Fitting an antibody to a bacterial CoA-binding domain

A surface that mixes charged and greasy groups poses an awkward problem. A binder can gain by covering hydrophobic side chains, but any polar group it strips of water along the way needs a new partner. This site on a bacterial CoA-binding domain-containing protein was such a surface, with alanines and isoleucines lying among glutamates, lysines and exposed loop backbone. The structures and binding effects described here all came from computation, and none was measured in an experiment.

The target sequence: MIKKENRIVVLGASANPERYSNQAVARLMEKGYDVIPVNPGRPIVHGLPCLAALSDIRDPVDTVTLYVNPEISNKAAEALCALQPRRVIFNPGSENKELEIKLIKQGINTVTACTLVMLRTGQF

The starting antibody Fv: VH: QVQLVQSGAEVKKPGASVKVSCKASGYIFTNRAINWVRQAPGQGLEWMGWIITKYDETNYAQKVQGRVTMTADTSTSTAYMDLRSLRSDDTAVYYCARKKRVDRTNALAVWGQGTTVTVSS VL: DIVMTQTPLSLSVTPGQPASISCKSSQSLVYEFGRTVLYWYLQKPGQPPQLLIYKASDRASGVPDRFSGSGSGTDFTLKISRVEAEDVGIYYCMQDRQTPYTFGQGTKVEIK

Structure prediction before any mutation:
């Protein structure tokens, strides 16, 4: 049975293996998480078809890890808040003060960190 | 245990200022806004504003705009509310409060014990 | 500003009898993605407010099932199916759809 705490969203998941978001999907799967990659282009990432948008997610999620620039994450902010995850992670290059303030006001935990480092060090 | 512990009661004269403290514990202080709410004797609850502790971003109720400053010290996990140019109608119990996650939503559910401020002429 | 209007402002109840409190907002409290951002609080004498109901109808942890909330849009109701002595205090509805966050005027519930 998949628990909510195991469901992780990767926003900006890439099919390009050189991208950190691609590697994050692989490492999360390796660690036994239920990974939902999200990308409007709907690529297949490590065998998982991407959902086009956060609004397509039907199940409760624990964590959304962001690999998109602020312009993109601002457009997704409404859907992100609707998901009400326990935690949102801003990876390097994805920092977004405006979005983070909105999340903090709603009581959603925010973390500015590299997801891959967190996974490697047991901090995830 | 998430807690908000406030400074003690204050008696002030009109025209003075008061600074109420709210020490937070049991959570990452920068992950939540601190809200300030006051209640005059025999009256209802009045929201005064909030501070985003990570960024010192504030939002003040119009009624107190210009007289209030909310600050946060992340090194001590303490929020402050400084109200200036006190008037007798500022006599109230002042609460700090933060949102708590409740079943995939967030509600203003963690409250300090309150600080009584009496402004007497 | 969103104005929250409670009725009645005072309620005297025989123990074991039901009580009903109305809250009307000047604007819809349906927020992003269908969430209703309406809360009910009980403030007992000398205490800070304590959360009873969130999302208009969901009981906070530890709140007895004799408390129920209902309503949507702009019209909301808190019901106490059988009032007990410990239920005495002032009940507030509250919205956080937008700043300033606003409370109803309060409804004082006391035992007859």
């Amino acid at each position: 049975m998949i628990k909510k705490e195991n469901r992780i969203v990767v926003l900006g998941a890439s099919a390009n293996p050189e991208r950190y978001s691609n590697q994050a999907v692989a490492r999360l799967m390796e660690k036994g998480y239920d990974v939902i990659p999200v990308n409007p282009g709907r690529p297949i990432v490590h065998g998982l078809p991407c959902l086009a948008a956060l609004s397509d997610i039907r199940d409760p999620v624990d964590t959304v890890t962001l690999y998109v620039n602020p312009e993109i994450s601002n457009k997704a902010a409404e859907a992100l808040c609707a998901l009400q995850p326990r935690r949102v992670i801003f990876n390097p290059g994805s920092e977004n003060k405006e979005l983070e303030i909105k999340l903090i006001k709603q009581g959603i935990n925010t973390v500015t960190a590299c997801t891959l480092v967190m996974l490697r060090t047991g901090q995830f | 245990q998430v807690q908000l512990v406030q400074s003690g009661a204050e008696v002030k004269k009109p025209g003075a200022s008061v600074k109420v403290s709210c020490k937070a514990s049991g959570y990452i202080f920068t992950n939540r806004a601190i809200n300030w709410v006051r209640q005059a004797p025999g009256q209802g609850l009045e929201w005064m504003g909030w501070i985003i502790t990570k960024y010192d971003e504030t939002n003040y109720a119009q009624k107190v705009q210009g007289r209030v400053t909310m600050t946060a010290d992340t090194s001590t996990s303490t929020a402050y509310m400084d109200l200036r140019s006190l008037r007798s109608d500022d006599t109230a119990v002042y609460y700090c409060a933060r949102k708590k996650r409740v079943d995939r939503t967030n509600a203003l559910a963690v409250w300090g014990q309150g600080t009584t401020v009496t402004v007497s002429s | 500003d969103i104005v929250m209007t409670q009725t009645p402002l005072s309620l005297s109840v025989t123990p074991g009898q039901p009580a009903s409190i109305s809250c009307k907002s000047s604007q819809s409290l349906v927020y992003e993605f269908g969430r209703t951002v309406l809360y009910w609080y009980l403030q007992k004498p000398g205490q800070p407010p304590q959360l009873l109901i969130y999302k208009a109808s969901d009981r906070a942890s530890g709140v007895p099932d004799r408390f129920s909330g209902s309503g949507s849009g702009t019209d909301f109701t808190l019901k106490i199916s059988r009032v007990e002595a410990e239920d005495v205090g002032i009940y507030y509805c509250m919205q956080d759809r937008q700043t300033p966050y606003t409370f109803g005027q309060g409804t004082k519930v006391e035992i007859k």

HC and LC mark the antibody's heavy and light chains, each numbered sequentially, and residues without either label belong to the target. At the start, CDR-H2 lay against the helix bearing Lys97 to Lys105, CDR-H1 and CDR-H3 met the loops around Gly107 and Gln84, and CDR-L1 covered Glu78 to Ala82. Each design was built from and compared with the best so far, called the reference.

The first design changed HC arginine 32 to histidine, HC arginine 101 to leucine and HC arginine 104 to lysine. In that order, the arginines had hydrogen-bonded to Asn109 and the Gly107 backbone, bonded to the backbone of Gln84 and Pro85, and rested against Pro60. Predicted binding was weaker. The histidine lost the Gly107 bond, while the leucine and lysine hardly reached the target. Leucine's side chain cannot donate hydrogen bonds, which may explain part of the loss.

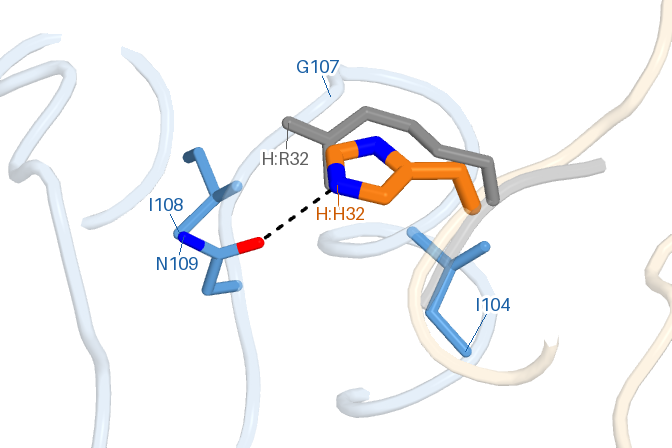
HC arginine 32 (gray) to histidine (orange), with target residues Ile104, Gly107, Ile108 and Asn109 in blue. In every panel, a dashed line is a polar contact in that particular model; the text goes by what most predictions agree on, which may be fewer bonds.

Next came HC threonine 30 to tryptophan, at a CDR-H1 position that only grazed Ile104. Predicted binding stayed about the same. The large ring found no lasting partner, and although CDR-L1 picked up contacts with Ala79 and Ala82, the mutation was not kept.

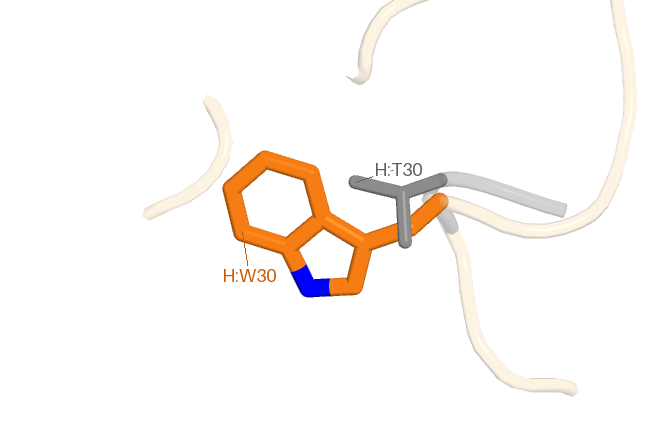
HC threonine 30 to tryptophan, with no target residue near enough to draw.

The third design combined HC tyrosine 55 to glutamate, HC arginine 104 to tyrosine and LC phenylalanine 33 to leucine. HC Tyr55 had lain across Lys97, Glu100 and Ile101 and hydrogen-bonded to Glu100. HC Arg104 had touched Pro60, and LC Phe33 had covered Glu78, Ala79 and Ala82. Predicted binding was far weaker, and the antibody could not be placed reliably. Removing two aromatic rings and putting an acid beside Glu100 were plausible causes.

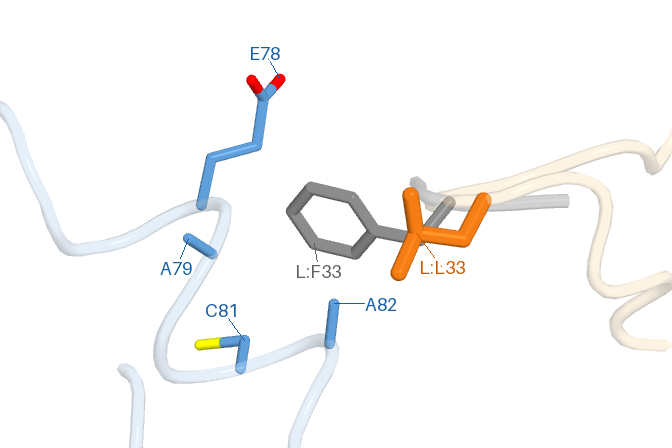
LC phenylalanine 33 to leucine, overlaid on the reference pose beside Glu78, Ala79, Cys81 and Ala82.

Another design took HC tryptophan 50 to asparagine, HC tyrosine 55 to asparagine and HC asparagine 106 to serine. The tryptophan had leaned on Lys105 and the tyrosine on the same helix, while HC Asn106 had hydrogen-bonded to Gln84 and the Gln106 backbone. The set was predicted to destabilize the complex severely. No trustworthy pose emerged, but three shorter side chains probably left gaps against both helix and loops.

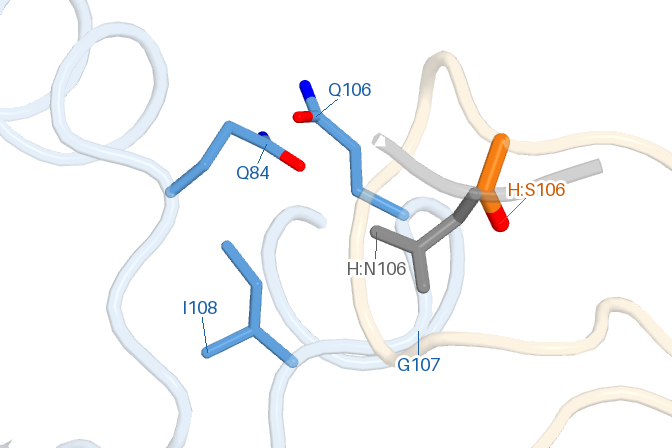
HC asparagine 106 to serine, overlaid on the reference pose near Gln84, Gln106 and Gly107.

In CDR-L1, LC glutamate 32 to leucine replaced an acid that sat against Glu78. Predicted binding was stronger, and this design became the reference. The leucine contacted Glu78, Ala79 and Ala82, LC Tyr31 settled onto the same helix and LC Phe33 reached Leu83, although HC Glu57 lost its salt bridge to Lys97. The gain likely came from relieving charge repulsion while covering the alanines with a nonpolar group.

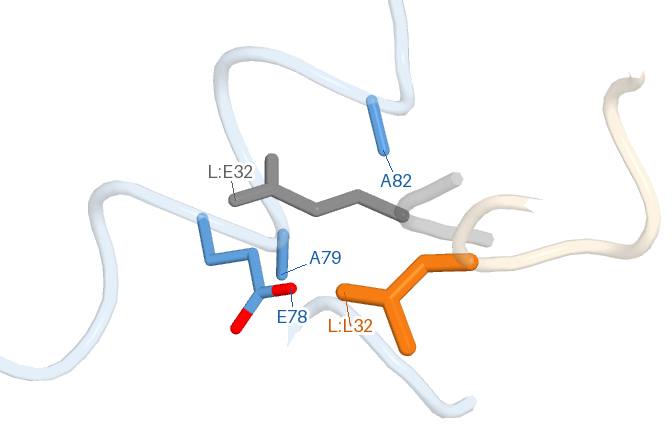
LC glutamate 32 to leucine beside Glu78, Ala79 and Ala82, with the earlier binder overlaid on the new pose.

Further along that loop, LC arginine 35 to leucine altered a residue resting on Gln84. Predicted binding hardly moved, and the reference stood. The leucine touched Ala82 instead and the HC Glu57 bridge to Lys97 returned, apparently an even trade.

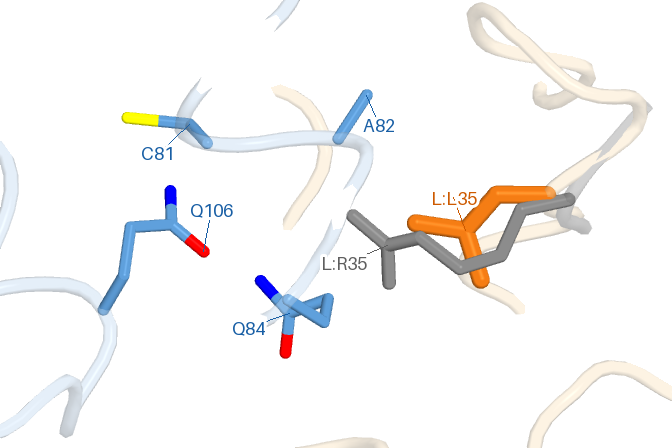
LC arginine 35 to leucine near Ala82, Gln84 and Gln106.

The seventh design changed HC arginine 32 to asparagine, HC glutamate 57 to aspartate and LC arginine 35 to lysine. The original residues had contacted Gly107 and Asn109, Ile101, and Gln84, respectively. Together the mutations were predicted to destabilize the complex. The aspartate still touched Ile101 and the lysine bonded to the Ala82 backbone, but the asparagine only skimmed Ile104 and Gly107. Uncovering Gly107 may have contributed.

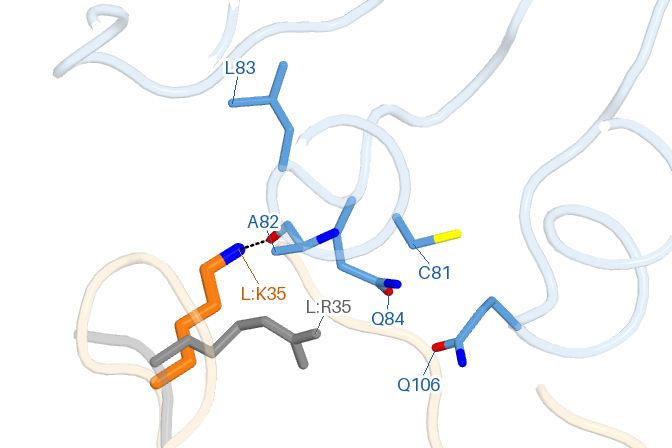
LC arginine 35 to lysine near Ala82, Leu83 and Gln84.

LC tyrosine 31 to phenylalanine removed the hydroxyl from a ring lying against Glu78 and Ala82. Predicted binding was essentially unchanged, so the tyrosine stayed. Phenylalanine made the same contacts, suggesting that the hydroxyl added little.

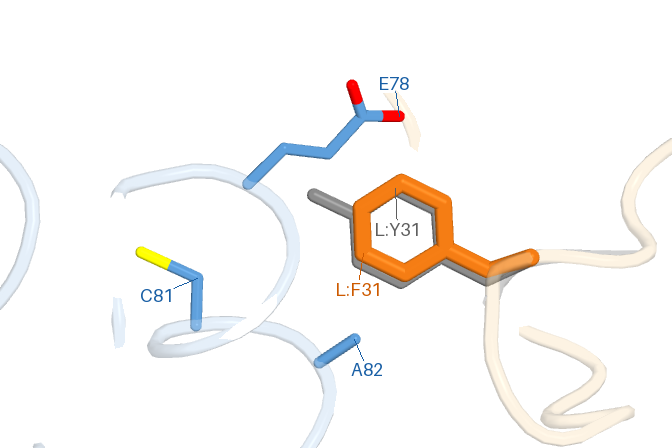
LC tyrosine 31 to phenylalanine beside Glu78, Cys81 and Ala82.

The next design joined HC tryptophan 50 to arginine, HC asparagine 106 to aspartate and LC leucine 32 to histidine. These positions had met Lys105, the Gln84 and Gln106 loops, and the alanine patch, respectively. Predicted binding was much weaker. The arginine put a positive charge near Lys105, the aspartate exchanged the Gln84 and Gln106 hydrogen bonds for one to the Gly107 backbone, and the histidine left the alanines. CDR-H2 also lost some contact with Ile101 and Ile104. Any of these changes could have been costly.

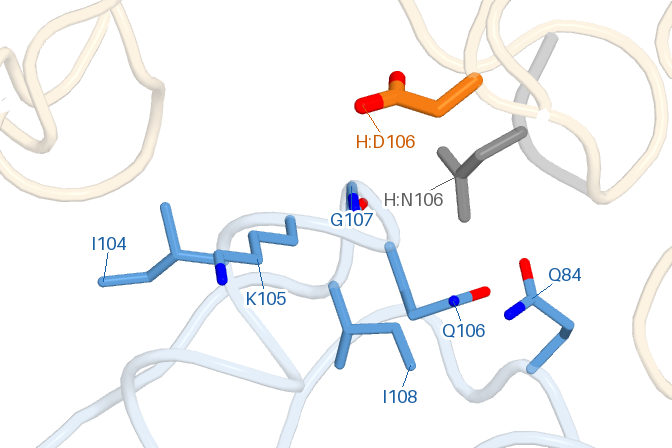
HC asparagine 106 to aspartate among Gln84, Lys105, Gln106 and Gly107.

The tenth design changed HC lysine 54 to histidine, HC arginine 101 to aspartate and HC asparagine 106 to threonine. The lysine had formed a salt bridge with Glu100, and the other two had hydrogen-bonded to the Gln84 loop. This combination was predicted to destabilize the complex. The antibody adopted a different pose, with the aspartate paired to Arg86 and Arg87, the threonine bonded to Arg86 and the histidine just brushing Glu95. The new salt bridges apparently did not make up for the arrangement they replaced.

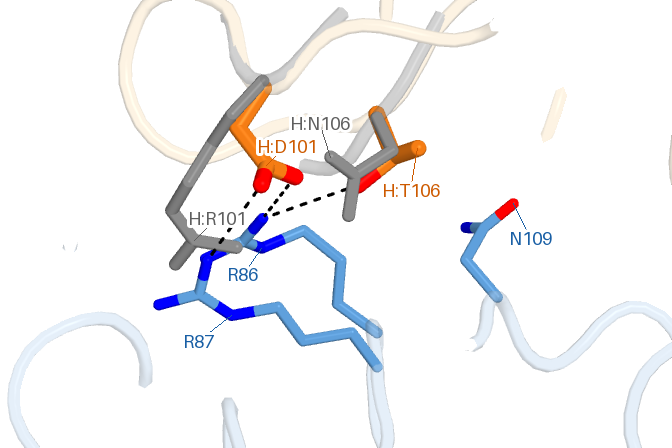
HC asparagine 106 to threonine and HC arginine 101 to aspartate near Arg86, Arg87 and Asn109, with the earlier binder overlaid on the new pose.

Then came HC arginine 104 to tyrosine, LC arginine 35 to serine and LC tyrosine 101 to tryptophan. The old side chains had touched Pro60, Gln84 and, faintly, Lys105. Predicted binding held level, and none of the mutations was retained. The new tyrosine lay against Lys4 and Pro60, the serine had no stable partner, and the tryptophan in CDR-L3 still only grazed Lys105. These positions seemed tolerant.

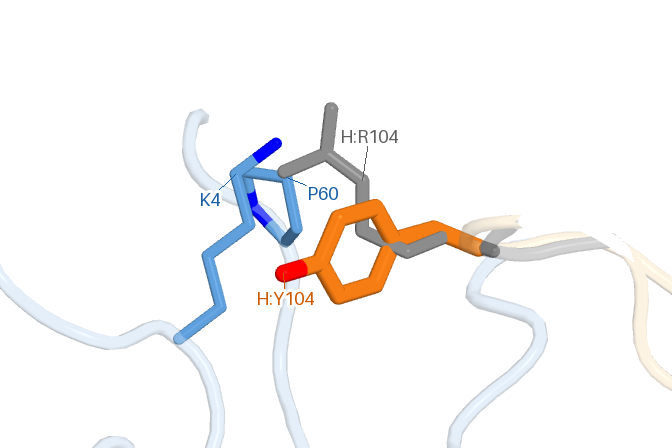
HC arginine 104 to tyrosine beside Lys4 and Pro60.

LC tyrosine 31 to isoleucine put a branched aliphatic group where the ring had met Glu78 and Ala82. It was predicted to stabilize the complex and joined LC Leu32 in the reference. The isoleucine touched only Ala82, and LC Leu32 lost its own contact with that alanine, so the contacts did not explain the gain.

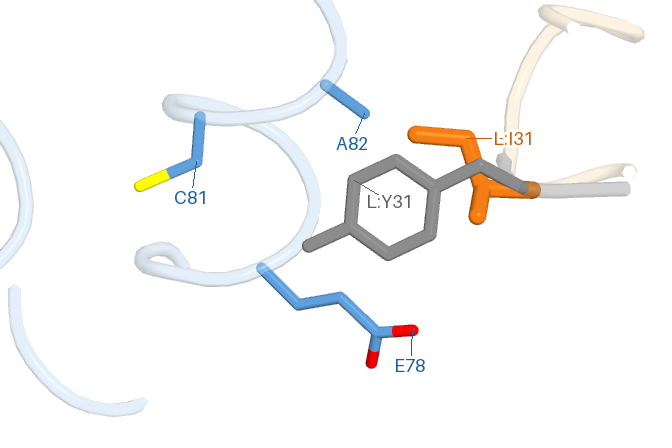
LC tyrosine 31 to isoleucine beside Glu78, Cys81 and Ala82.

In CDR-H3, HC arginine 104 to glycine removed the side chain that rested on Pro60. Predicted binding was about the same, leaving the reference in place. Glycine made only glancing contact with Lys4 and Gln84, which suggested that touching Pro60 was worth little.

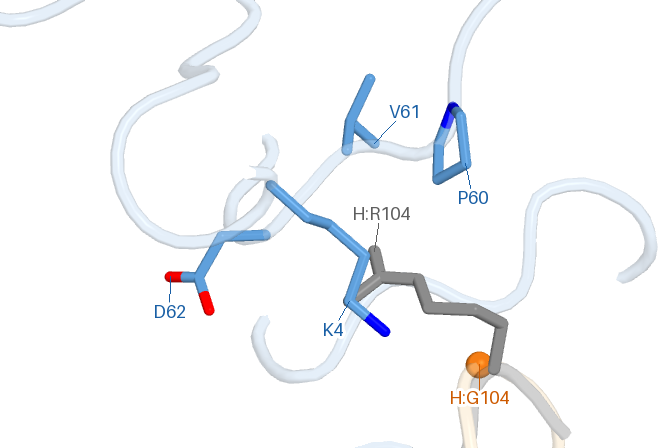
HC arginine 104 to glycine near Lys4, Pro60, Val61 and Asp62.

HC arginine 32 to tyrosine replaced the CDR-H1 residue that covered Gly107 and hydrogen-bonded to its backbone and to Asn109. The mutation had no clear effect on predicted binding and was not kept. The ring lost both bonds but still lay on Gly107, so covering that glycine may have mattered more than bonding to it.

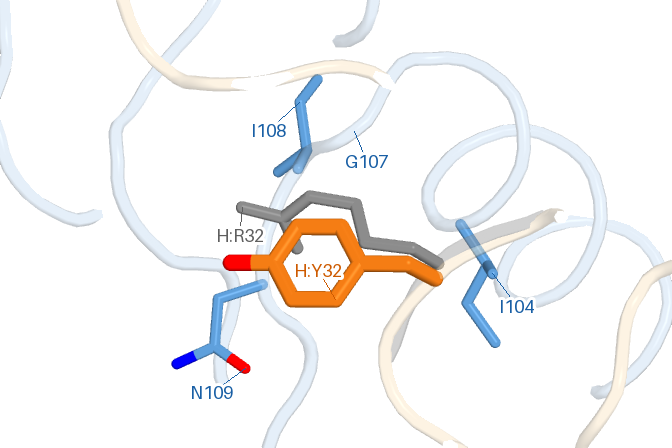
HC arginine 32 to tyrosine beside Ile104, Gly107 and Asn109.

The fifteenth design combined HC asparagine 31 to lysine, HC arginine 104 to glycine and LC threonine 99 to glutamate. The asparagine had scarcely reached Ile104 and Asn109, the arginine had touched Pro60, and the CDR-L3 threonine had no consistent partner. Predicted binding was stronger, and all three entered the reference. HC Lys31 bonded to the Thr110 backbone, and LC Glu99 formed a salt bridge with Lys105. HC Glu57 regained Lys97, and HC Thr105 bonded to Gln84. Since the glycine alone had been neutral, the gain probably came from one or both new charged residues.

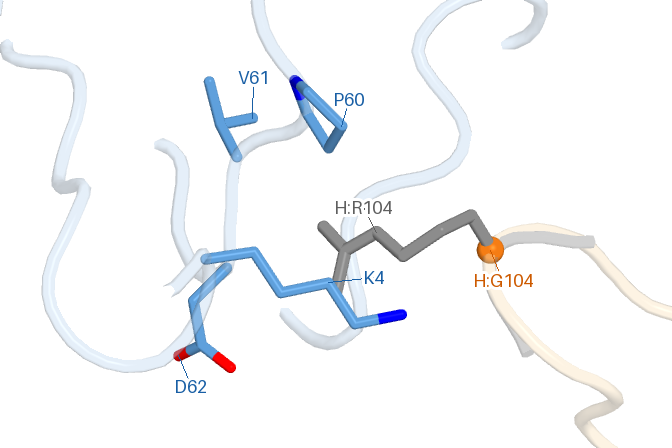
HC arginine 104 to glycine, shown with Lys4, Pro60, Val61 and Asp62.

On this background, HC arginine 32 to tyrosine again replaced the partner of Gly107 and Asn109. Predicted binding remained similar, and the arginine stayed. The tyrosine covered Gly107 while HC Lys31 took up a bond to Asn109, perhaps in compensation, and HC Lys54 slipped off Ile104.

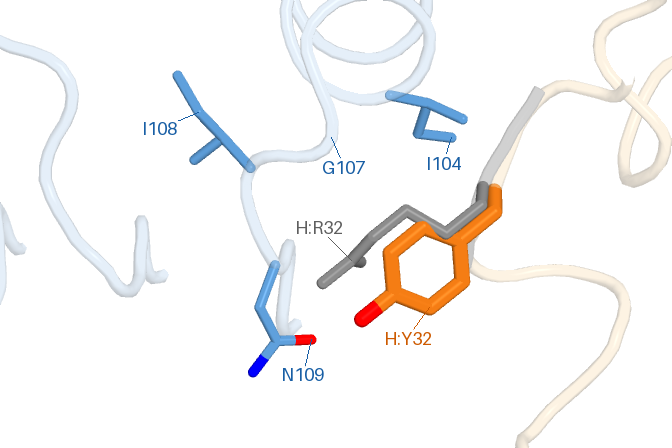
HC arginine 32 to tyrosine, shown with Ile104, Gly107, Ile108 and Asn109.

The best design overall was the fifteenth, carrying HC Lys31, HC Gly104, LC Ile31, LC Leu32 and LC Glu99. Its predicted binding was far stronger than that of the starting antibody, and its interface was modelled with confidence.

Its sequence: VH: QVQLVQSGAEVKKPGASVKVSCKASGYIFTKRAINWVRQAPGQGLEWMGWIITKYDETNYAQKVQGRVTMTADTSTSTAYMDLRSLRSDDTAVYYCARKKRVDGTNALAVWGQGTTVTVSS VL: DIVMTQTPLSLSVTPGQPASISCKSSQSLVILFGRTVLYWYLQKPGQPPQLLIYKASDRASGVPDRFSGSGSGTDFTLKISRVEAEDVGIYYCMQDRQEPYTFGQGTKVEIK

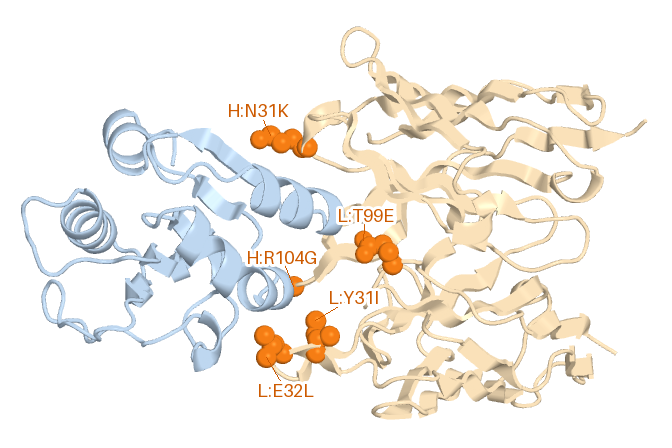
The whole final complex, with the target pale blue, the antibody pale orange and the side chains that differ from the start as orange spheres.

The predictions favored a nonpolar CDR-L1 over Ala79 and Ala82, with aliphatic side chains at LC 31 and 32 beside LC Phe33. Those two positions gave the clearest evidence, because each improved predicted binding when changed alone. Along the Lys97 to Lys105 helix, the favored design kept HC Trp50, HC Ile52 and HC Tyr55 for hydrophobic contact, edged by complementary charges at HC Lys54, HC Glu57 and LC Glu99. The target's loops and adjoining strand were met by hydrogen-bond donors at HC Lys31, HC Arg101 and HC Asn106, with either arginine or tyrosine at HC 32 covering Gly107. Most of those assignments rested on modelled contacts and grouped mutations, so they were less certain.

HC 30, HC 104 and LC 35 left room for variation. The predictions argued against an acid facing Glu78 and, more tentatively, against like charges beside Glu100 or Lys105, replacing the CDR-H2 aromatics with smaller polar residues, or giving up the CDR-H3 hydrogen bonds to the Gln84 loop.